Side-chain replacements in a minibinder against protein adenylyltransferase

The starting design was an 83-residue helical minibinder that lay against its target, a protein adenylyltransferase, mainly through its second and third helices.

Target sequence: MTGKTTSVPTGKQTKDTAYFTKILRQHLPALSKQYGISYLGIFGSYVRGEQKEDSDLDVLVEFSETPALSKTPDLFEFIGLKQDLSDMLGIKVDLVMKNALKPGIGERIREEVVQV

Starting design: PSEEAREKAEKVFNYALEQFKKRGIDIENIPEYEDEGAIRQEIFRIMYEGLEERFSSKEELMELMAVLKEYIKENKLDEVLLR

The two are predicted to dock like this:
Amino acid sequence: MTGKTTSVPTGKQTKDTAYFTKILRQHLPALSKQYGISYLGIFGSYVRGEQKEDSDLDVLVEFSETPALSKTPDLFEFIGLKQDLSDMLGIKVDLVMKNALKPGIGERIREEVVQV
Amino acid sequence: PSEEAREKAEKVFNYALEQFKKRGIDIENIPEYEDEGAIRQEIFRIMYEGLEERFSSKEELMELMAVLKEYIKENKLDEVLLR
């Protein structure tokens, strides 16, 4: 261990896919209990490394107690989760339900998504 | 609820109704859509578009959402939009 007493570490926290995934995994048990979610994943520009400073974080969610019994949240459950994720991650979250995916685009998303 | 929250909730509700018309979303017949999940997702996005610039704290958002819920019920859209 160095004996340096450097008082100013200048490293920046890189907000990339790994950063967001780590935070989501830490909170997933509480989120699952509060919102009844069975799946969270990150996709889009952050996963592809194409993000800009003002990019939203694309998050894929499934609302169910089991994968076979998906449910649709009410409006306020959806908005509540979206806002909680945005506050937790410090970034605007674009929340997409898994059962809302259409053929084609949904196939591409499923190929790139990083499951939490 | 405050008069400000009521005015904001009314604006969100009217924005949403206008967008449903513009985008051809028939909110009275959602179960009849082939892609019901995608339609509900778009409805949620529209409602959030109306909300996102009208609050500056979580407390304000929660108050606004509570008033908005009452507007939806008063307009008899709760079975459609809240379930």
């Amino acid at each position: 261990m160095t004996g340096k007493t450097t008082s100013v570490p200048t490293g920046k926290q890189t907000k990339d896919t790994a950063y967001f995934t780590k935070i989501l995994r830490q909170h997933l048990p509480a989120l699952s209990k509060q919102y009844g979610i069975s799946y969270l994943g990150i996709f889009g520009s952050y996963v592809r490394g194409e993000q800009k400073e003002d990019s939203d974080l694309d998050v894929l969610v499934e609302f169910s107690e089991t994968p076979a019994l998906s449910k649709t949240p009410d409006l306020f459950e959806f908005i509540g989760l979206k806002q909680d994720l945005s506050d937790m991650l410090g970034i605007k979250v674009d929340l997409v339900m898994k059962n809302a995916l259409k053929p084609g685009i949904g196939e591409r998303i499923r190929e790139e998504v990083v499951q939490v | 609820p405050s008069e400000e929250a009521r005015e904001k909730a009314e604006k969100v509700f009217n924005y949403a109704l206008e967008q449903f018309k513009k985008r051809g979303i028939d909110i009275e017949n959602i179960p009849e859509y082939e892609d019901e999940g995608a339609i509900r997702q778009e409805i949620f996005r529209i409602m959030y578009e109306g909300l996102e610039e009208r609050f500056s704290s979580k407390e304000e958002l929660m108050e606004l959402m509570a008033v908005l819920k009452e507007y939806i019920k008063e307009n008899k859209l709760d079975e459609v939009l809240l379930r």

On binder helix 2, Gln41 hydrogen-bonded to the backbone of a target strand, Phe44 nestled against target residues including Leu75 and Phe78, and Arg45 paired with target Asp94. Helix 3 covered target Phe76, Ile79 and Gln83. Structures and outcomes alike were computed, with no assay behind them. Each trial altered the parent sequence, meaning the best binder so far.

Trial 1 examined phenylalanine 44 to tyrosine with leucine 82 to phenylalanine. Predicted binding was essentially unaffected. Tyr44 added a hydrogen bond to the backbone of target Pro73 but gave up target Thr72 and Met97, while Phe82, in the terminal loop, reached target Leu75 as well as Phe76. Gains and losses may have cancelled, and neither replacement was kept.

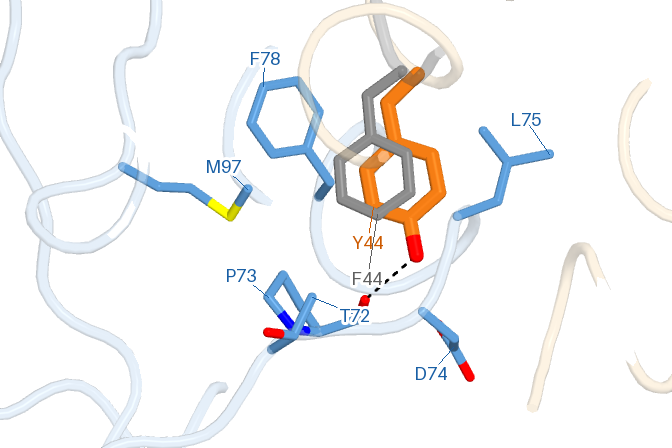
Phenylalanine 44 (gray) to tyrosine (orange), with target residues including Pro73, Leu75 and Phe78 in blue. The close-ups each come from a single predicted structure, whose polar contacts are dashed; the text follows the consensus of the predictions, so the two can differ.

In trial 2, the binder with isoleucine 72 to valine and leucine 81 to tyrosine was expected to bind about as avidly as the parent sequence. Val72 stayed marginal to the interface. On helix 4, Tyr81 leaned on target Leu75 and formed a backbone hydrogen bond with it, where leucine had only grazed it, yet this brought no evident benefit.

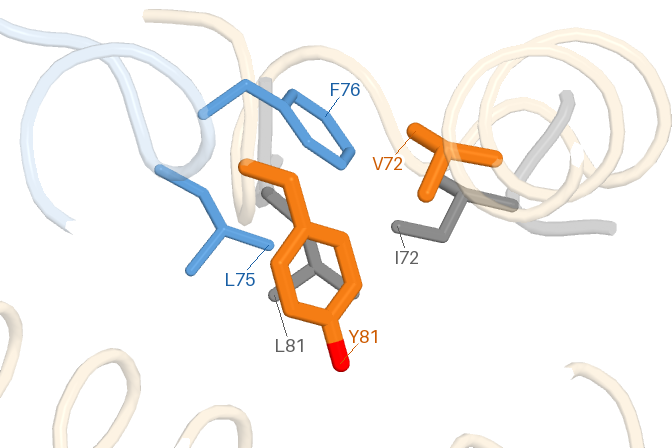
Leucine 81 to tyrosine and isoleucine 72 to valine, beside target Leu75 and Phe76.

Once arginine 40 to lysine and arginine 45 to histidine were made in trial 3, the modelled interaction was preserved. Lys40 drew back from target Thr72. His45 lost the salt bridge to target Asp94 but met target Phe78 and hydrogen-bonded to the target's Leu95 backbone, which may have compensated.

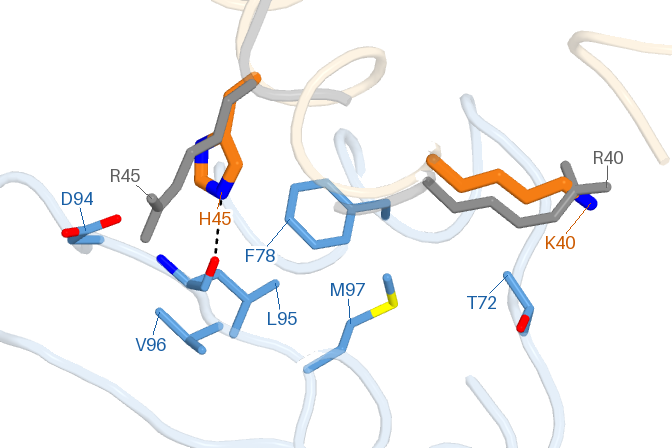
Arginine 45 to histidine and arginine 40 to lysine, near target Thr72, Phe78, Asp94 and Leu95.

In trial 4, glutamine 41 to arginine and lysine 69 to arginine, both within the binding region, were predicted to disfavor binding strongly. The variant could not be placed reliably, so its contacts were unknown. Gln41 had bonded to the backbone of target Leu95 and Met97, a spot that a longer, charged side chain might fit poorly, though the replacement at 69 could also have contributed.

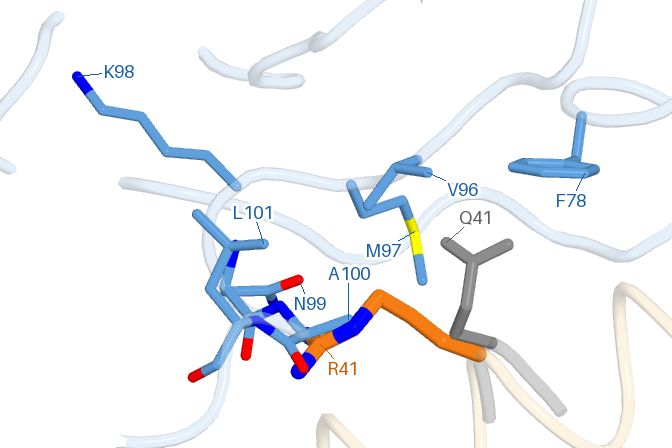
Glutamine 41 to arginine, overlaid on the parent's pose, near target Phe78, Met97 and Ala100.

Trial 5 examined aspartate 35 to asparagine with leucine 81 to valine. Computed binding was about the same. Neutral Asn35 lost the salt bridge to target Lys102, and Val81 no longer brushed target Leu75, suggesting that neither contact was essential.

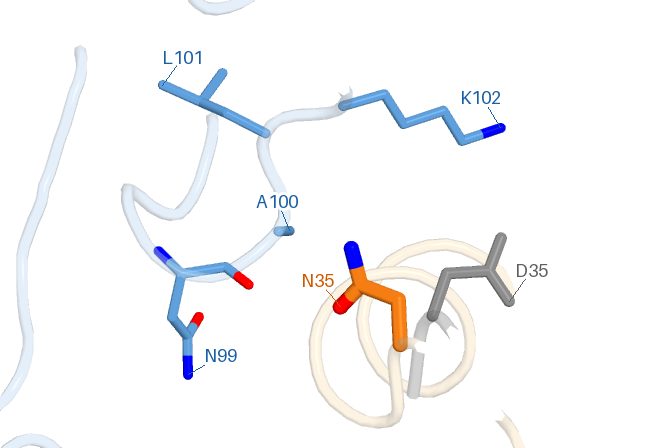
Aspartate 35 to asparagine, beside target Asn99, Ala100, Leu101 and Lys102.

In trial 6, the binder with glycine 37 to methionine and phenylalanine 44 to tyrosine was expected to bind more avidly than the parent sequence. Glycine, lacking a side chain, had only skimmed the target, whereas Met37 extended from helix 2 onto target Thr72, Asn99 and Ala100. Tyr44 again bonded to the target's Pro73 backbone. Given trial 1, filling the space at 37 seemed the likelier cause, though it was not isolated. Both replacements were carried forward.

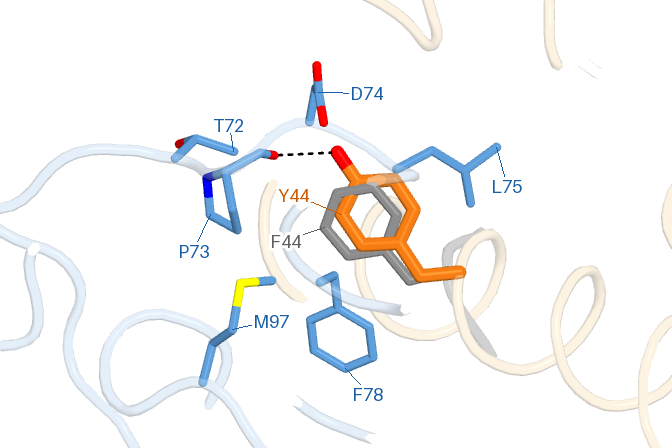
Phenylalanine 44 to tyrosine, among target Pro73, Asp74, Leu75, Phe78 and Met97.

Once leucine 17 to methionine and methionine 47 to phenylalanine were made in trial 7, the predicted interaction was strengthened. Position 17, on helix 1, made no lasting target contact before or after. Phe47 rested on target Leu75 as methionine had, while binder Gln41, Tyr44 and Arg45 picked up contacts. The rigid ring may have seated helix 2 better, although an indirect effect of Met17 was possible. Both joined the parent sequence.

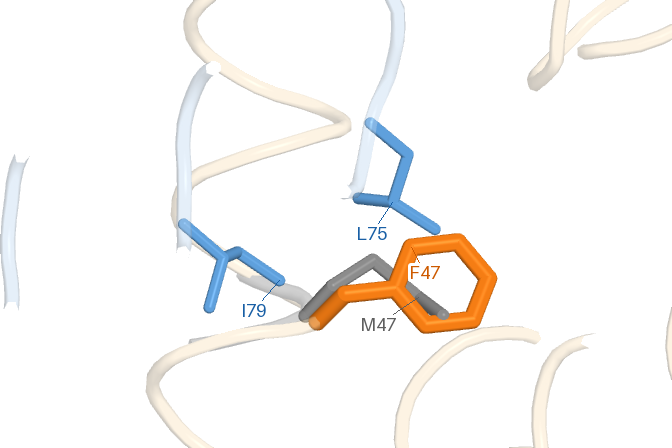
Methionine 47 to phenylalanine, beside target Leu75 and Ile79.

In trial 8, tyrosine 44 to lysine and lysine 69 to leucine within the binding region were computed to disfavor binding heavily. No dependable arrangement of the complex emerged. Putting a charge where a ring had covered target Leu75 and Phe78 was a plausible cause, but could not be separated from the replacement beside target Phe76.

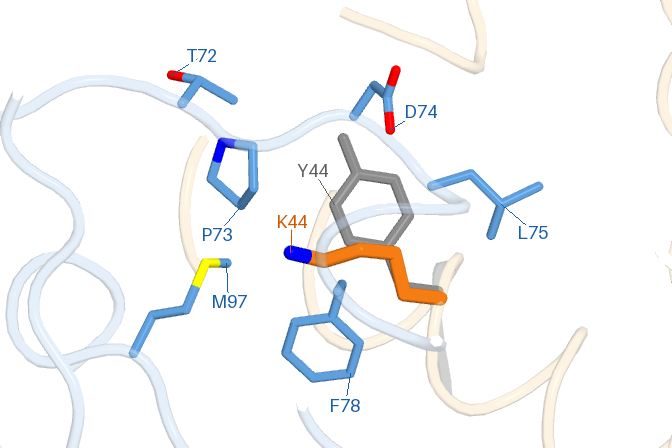
Tyrosine 44 to lysine, overlaid on the parent's pose, near target Pro73, Leu75 and Phe78.

Trial 9 examined methionine 37 to leucine with leucine 51 to isoleucine. Predicted binding was diminished. Leu37 kept most of methionine's partners but missed target Met97, and Ile51, also on helix 2, loosened its hold on target Ile79. Both remained hydrophobic, so reach and shape probably mattered.

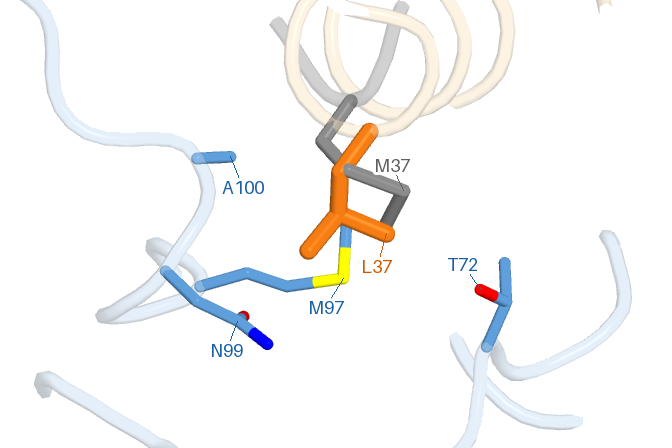
Methionine 37 to leucine, among target Thr72, Met97, Asn99 and Ala100.

In trial 10, the binder with lysine 58 to arginine and lysine 69 to arginine was expected to bind about as avidly as the parent sequence. On helix 3, Arg58 kept the salt bridge to target Asp84 and Arg69 stayed against target Phe76. This tolerance pointed to Arg41 as the problem in trial 4.

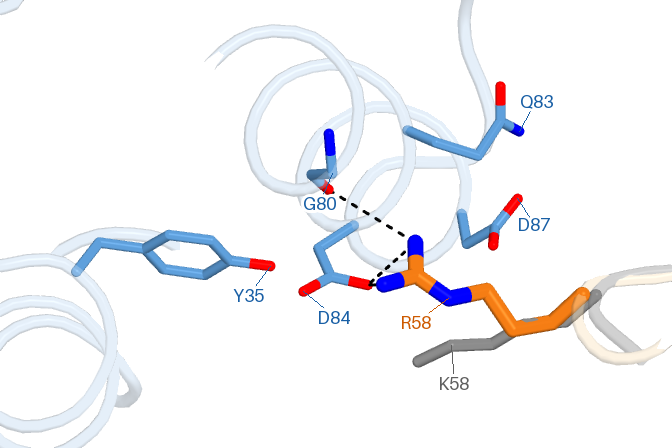
Lysine 58 to arginine, near target Gln83, Asp84 and Asp87.

Once lysine 58 to arginine and glutamate 59 to lysine were made in trial 11, the computed interaction was preserved. The pairing with target Asp84 persisted, and position 59 engaged the target with neither charge, which probably explained why the reversal was tolerated.

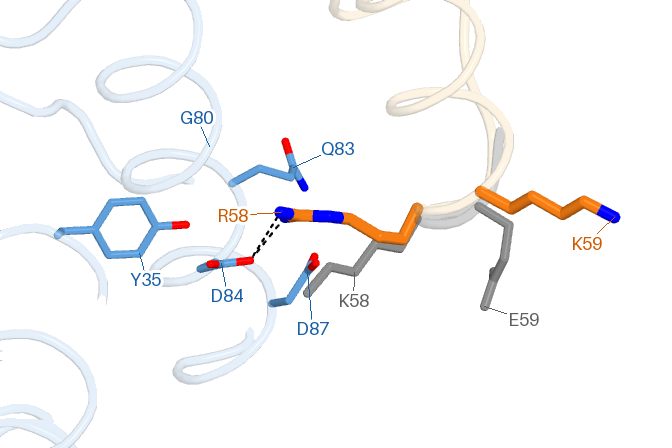
Lysine 58 to arginine and glutamate 59 to lysine, with target Gln83, Asp84 and Asp87.

In trial 12, lysine 58 to arginine within the binding region, together with glutamate 79 to lysine on helix 4, had a neutral influence on predicted binding. Arg58 again supplied a positive charge to target Asp84, while position 79 remained out of steady contact.

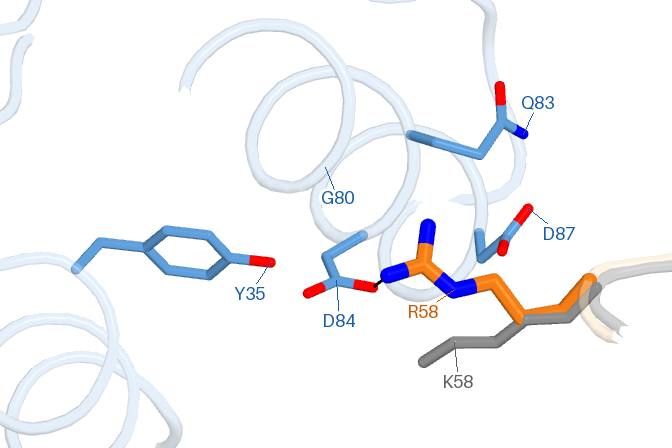
Lysine 58 to arginine, shown with target Tyr35, Asp84 and Asp87.

Trial 13 examined methionine 37 to threonine with tyrosine 44 to histidine. Modelled binding was greatly diminished. The short Thr37 no longer reached target Thr72 or Met97. His44 kept tyrosine's packing partners but lost the hydrogen bond to target Pro73, and binder Ile72 and Leu81 also lost contacts. Smaller, more polar side chains probably filled this region less well.

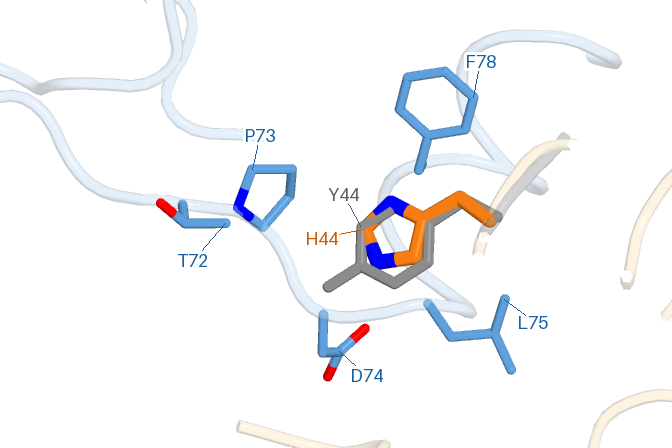
Tyrosine 44 to histidine, among target Pro73, Asp74, Leu75 and Phe78.

In trial 14, the binder with leucine 61 to glutamine and leucine 68 to tyrosine was expected to bind far less avidly than the parent sequence. Gln61 traded packing against target Gln83 for a hydrogen bond, and Tyr68 still met target Phe76. Elsewhere, binder Gln41 left target Phe78 and binder Phe55 left target Gln83. These modest shifts hardly explained so large a drop, but added polarity or bulk may have unsettled helix 3.

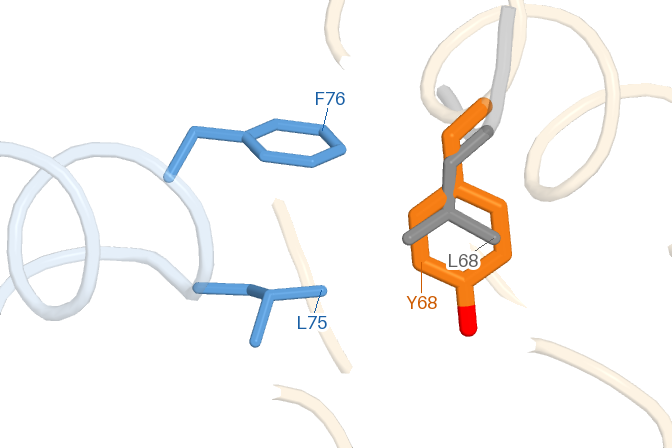
Leucine 68 to tyrosine, beside target Leu75 and Phe76.

Once lysine 69 to arginine and valine 80 to asparagine were made in trial 15, the predicted interaction was maintained. Arginine, which shares lysine's hydrocarbon stem, still lay against target Phe76, and position 80 on helix 4 had no consistent target partner in either form.

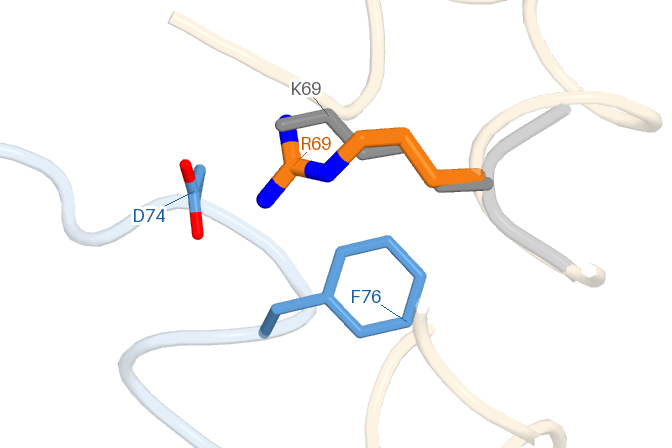
Lysine 69 to arginine, beside target Asp74 and Phe76.

In trial 16, glutamine 41 to tryptophan and tyrosine 44 to glutamine within the binding region were predicted to disfavor binding severely. Bulky Trp41 touched target Thr72 and Met97 but lost the hydrogen bond to the latter's backbone. Gln44 kept the bond to target Pro73 without the ring's packing, and binder Met37 lost most of its contacts. That hydrogen bond alone apparently could not hold the region together.

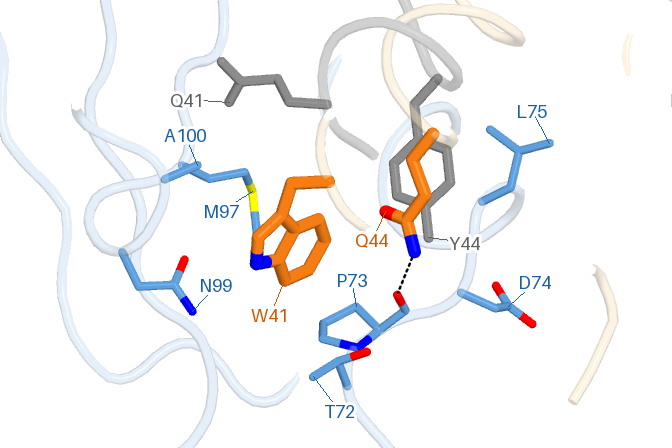
Glutamine 41 to tryptophan and tyrosine 44 to glutamine, near target Thr72, Pro73, Leu75 and Met97.

Trial 17 examined tyrosine 48 to asparagine with phenylalanine 55 to serine. Computed binding was largely unaffected. Asn48 let go of target Lys82 but retained target Ile79 and the hydrogen bond to target Gln83, from which the loop residue Ser55 withdrew. New salt bridges, from binder Glu52 to target Lys82 and binder Lys58 to target Asp87, may have offset the missing rings.

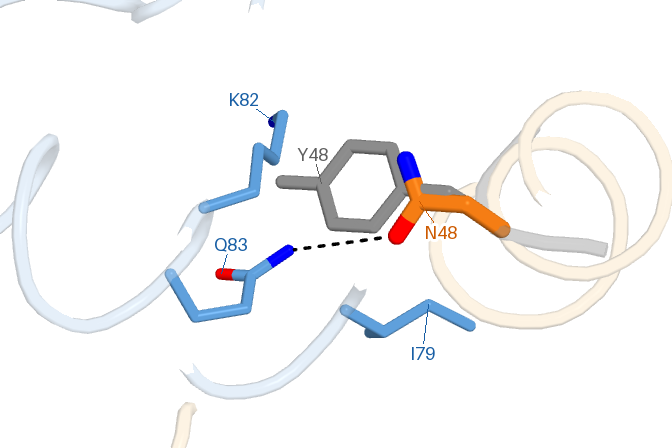
Tyrosine 48 to asparagine, beside target Ile79, Lys82 and Gln83.

In trial 18, the binder with tyrosine 44 to phenylalanine and phenylalanine 55 to methionine was expected to bind about as avidly as the parent sequence. Phe44 lost the hydrogen bond to target Pro73 but kept the packing and added target Met97, while Met55 only brushed target Gln83. The ring seemed to matter more than its hydroxyl, supporting Met37 as the main contributor in trial 6.

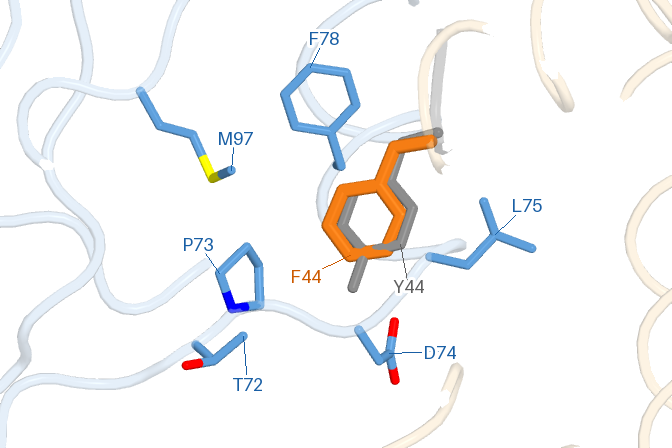
Tyrosine 44 to phenylalanine, among target Pro73, Leu75, Phe78 and Met97.

Once arginine 45 to lysine and leucine 68 to isoleucine were made in trial 19, the modelled interaction was preserved. Lys45 reproduced arginine's contacts, including the salt bridge to target Asp94. Binder Ile68 and Ile72 slipped off target Phe76, perhaps balanced by binder Met65 reaching target Leu75.

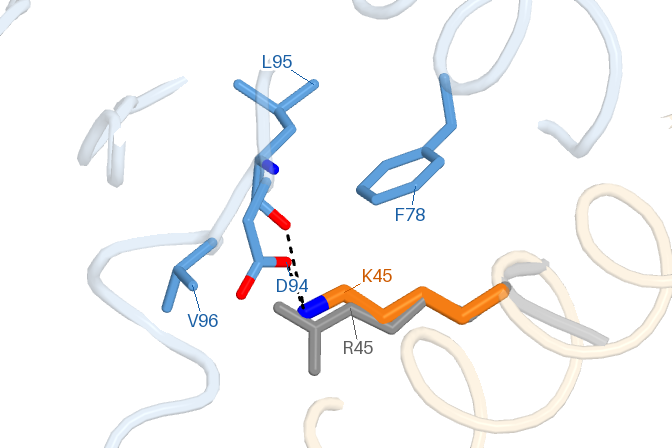
Arginine 45 to lysine, near target Phe78, Asp94 and Leu95.

The best design overall came from trial 7 and carried Met17, Met37, Tyr44 and Phe47. It was predicted to bind better than the starting design, with a confidently modelled interface.

Final design: PSEEAREKAEKVFNYAMEQFKKRGIDIENIPEYEDEMAIRQEIYRIFYEGLEERFSSKEELMELMAVLKEYIKENKLDEVLLR

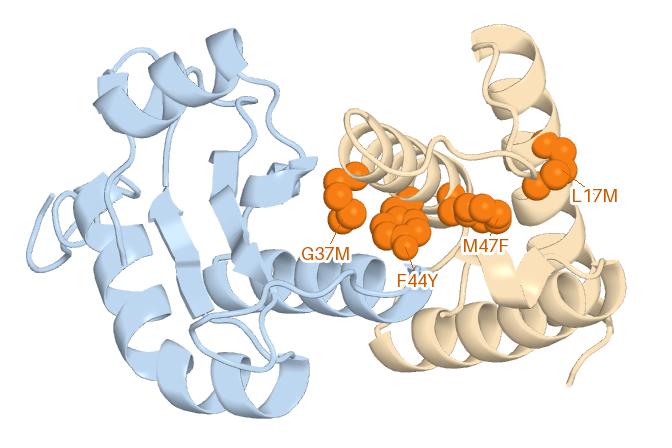
The whole final complex, with the target pale blue, the binder pale orange and side chains that differ from the start as orange spheres.

Taken together, the predictions favored a binder anchored by helix 2, with a long, flexible hydrophobic side chain at 37, glutamine at 41 to bond with the target's Met97 backbone, and tyrosine or phenylalanine at 44 over target Leu75 and Phe78. They also favored Phe47 against target Leu75, tested only alongside Met17, and retaining leucines at 51 and 61. Lysine and arginine served similarly at 45, 58 and 69, while 48 and 55 together accepted smaller polar residues. The choices to avoid, each judged within a pair of replacements, were leucine or threonine at 37, arginine or tryptophan at 41, lysine, histidine or glutamine at 44, isoleucine at 51, and Gln61 combined with Tyr68.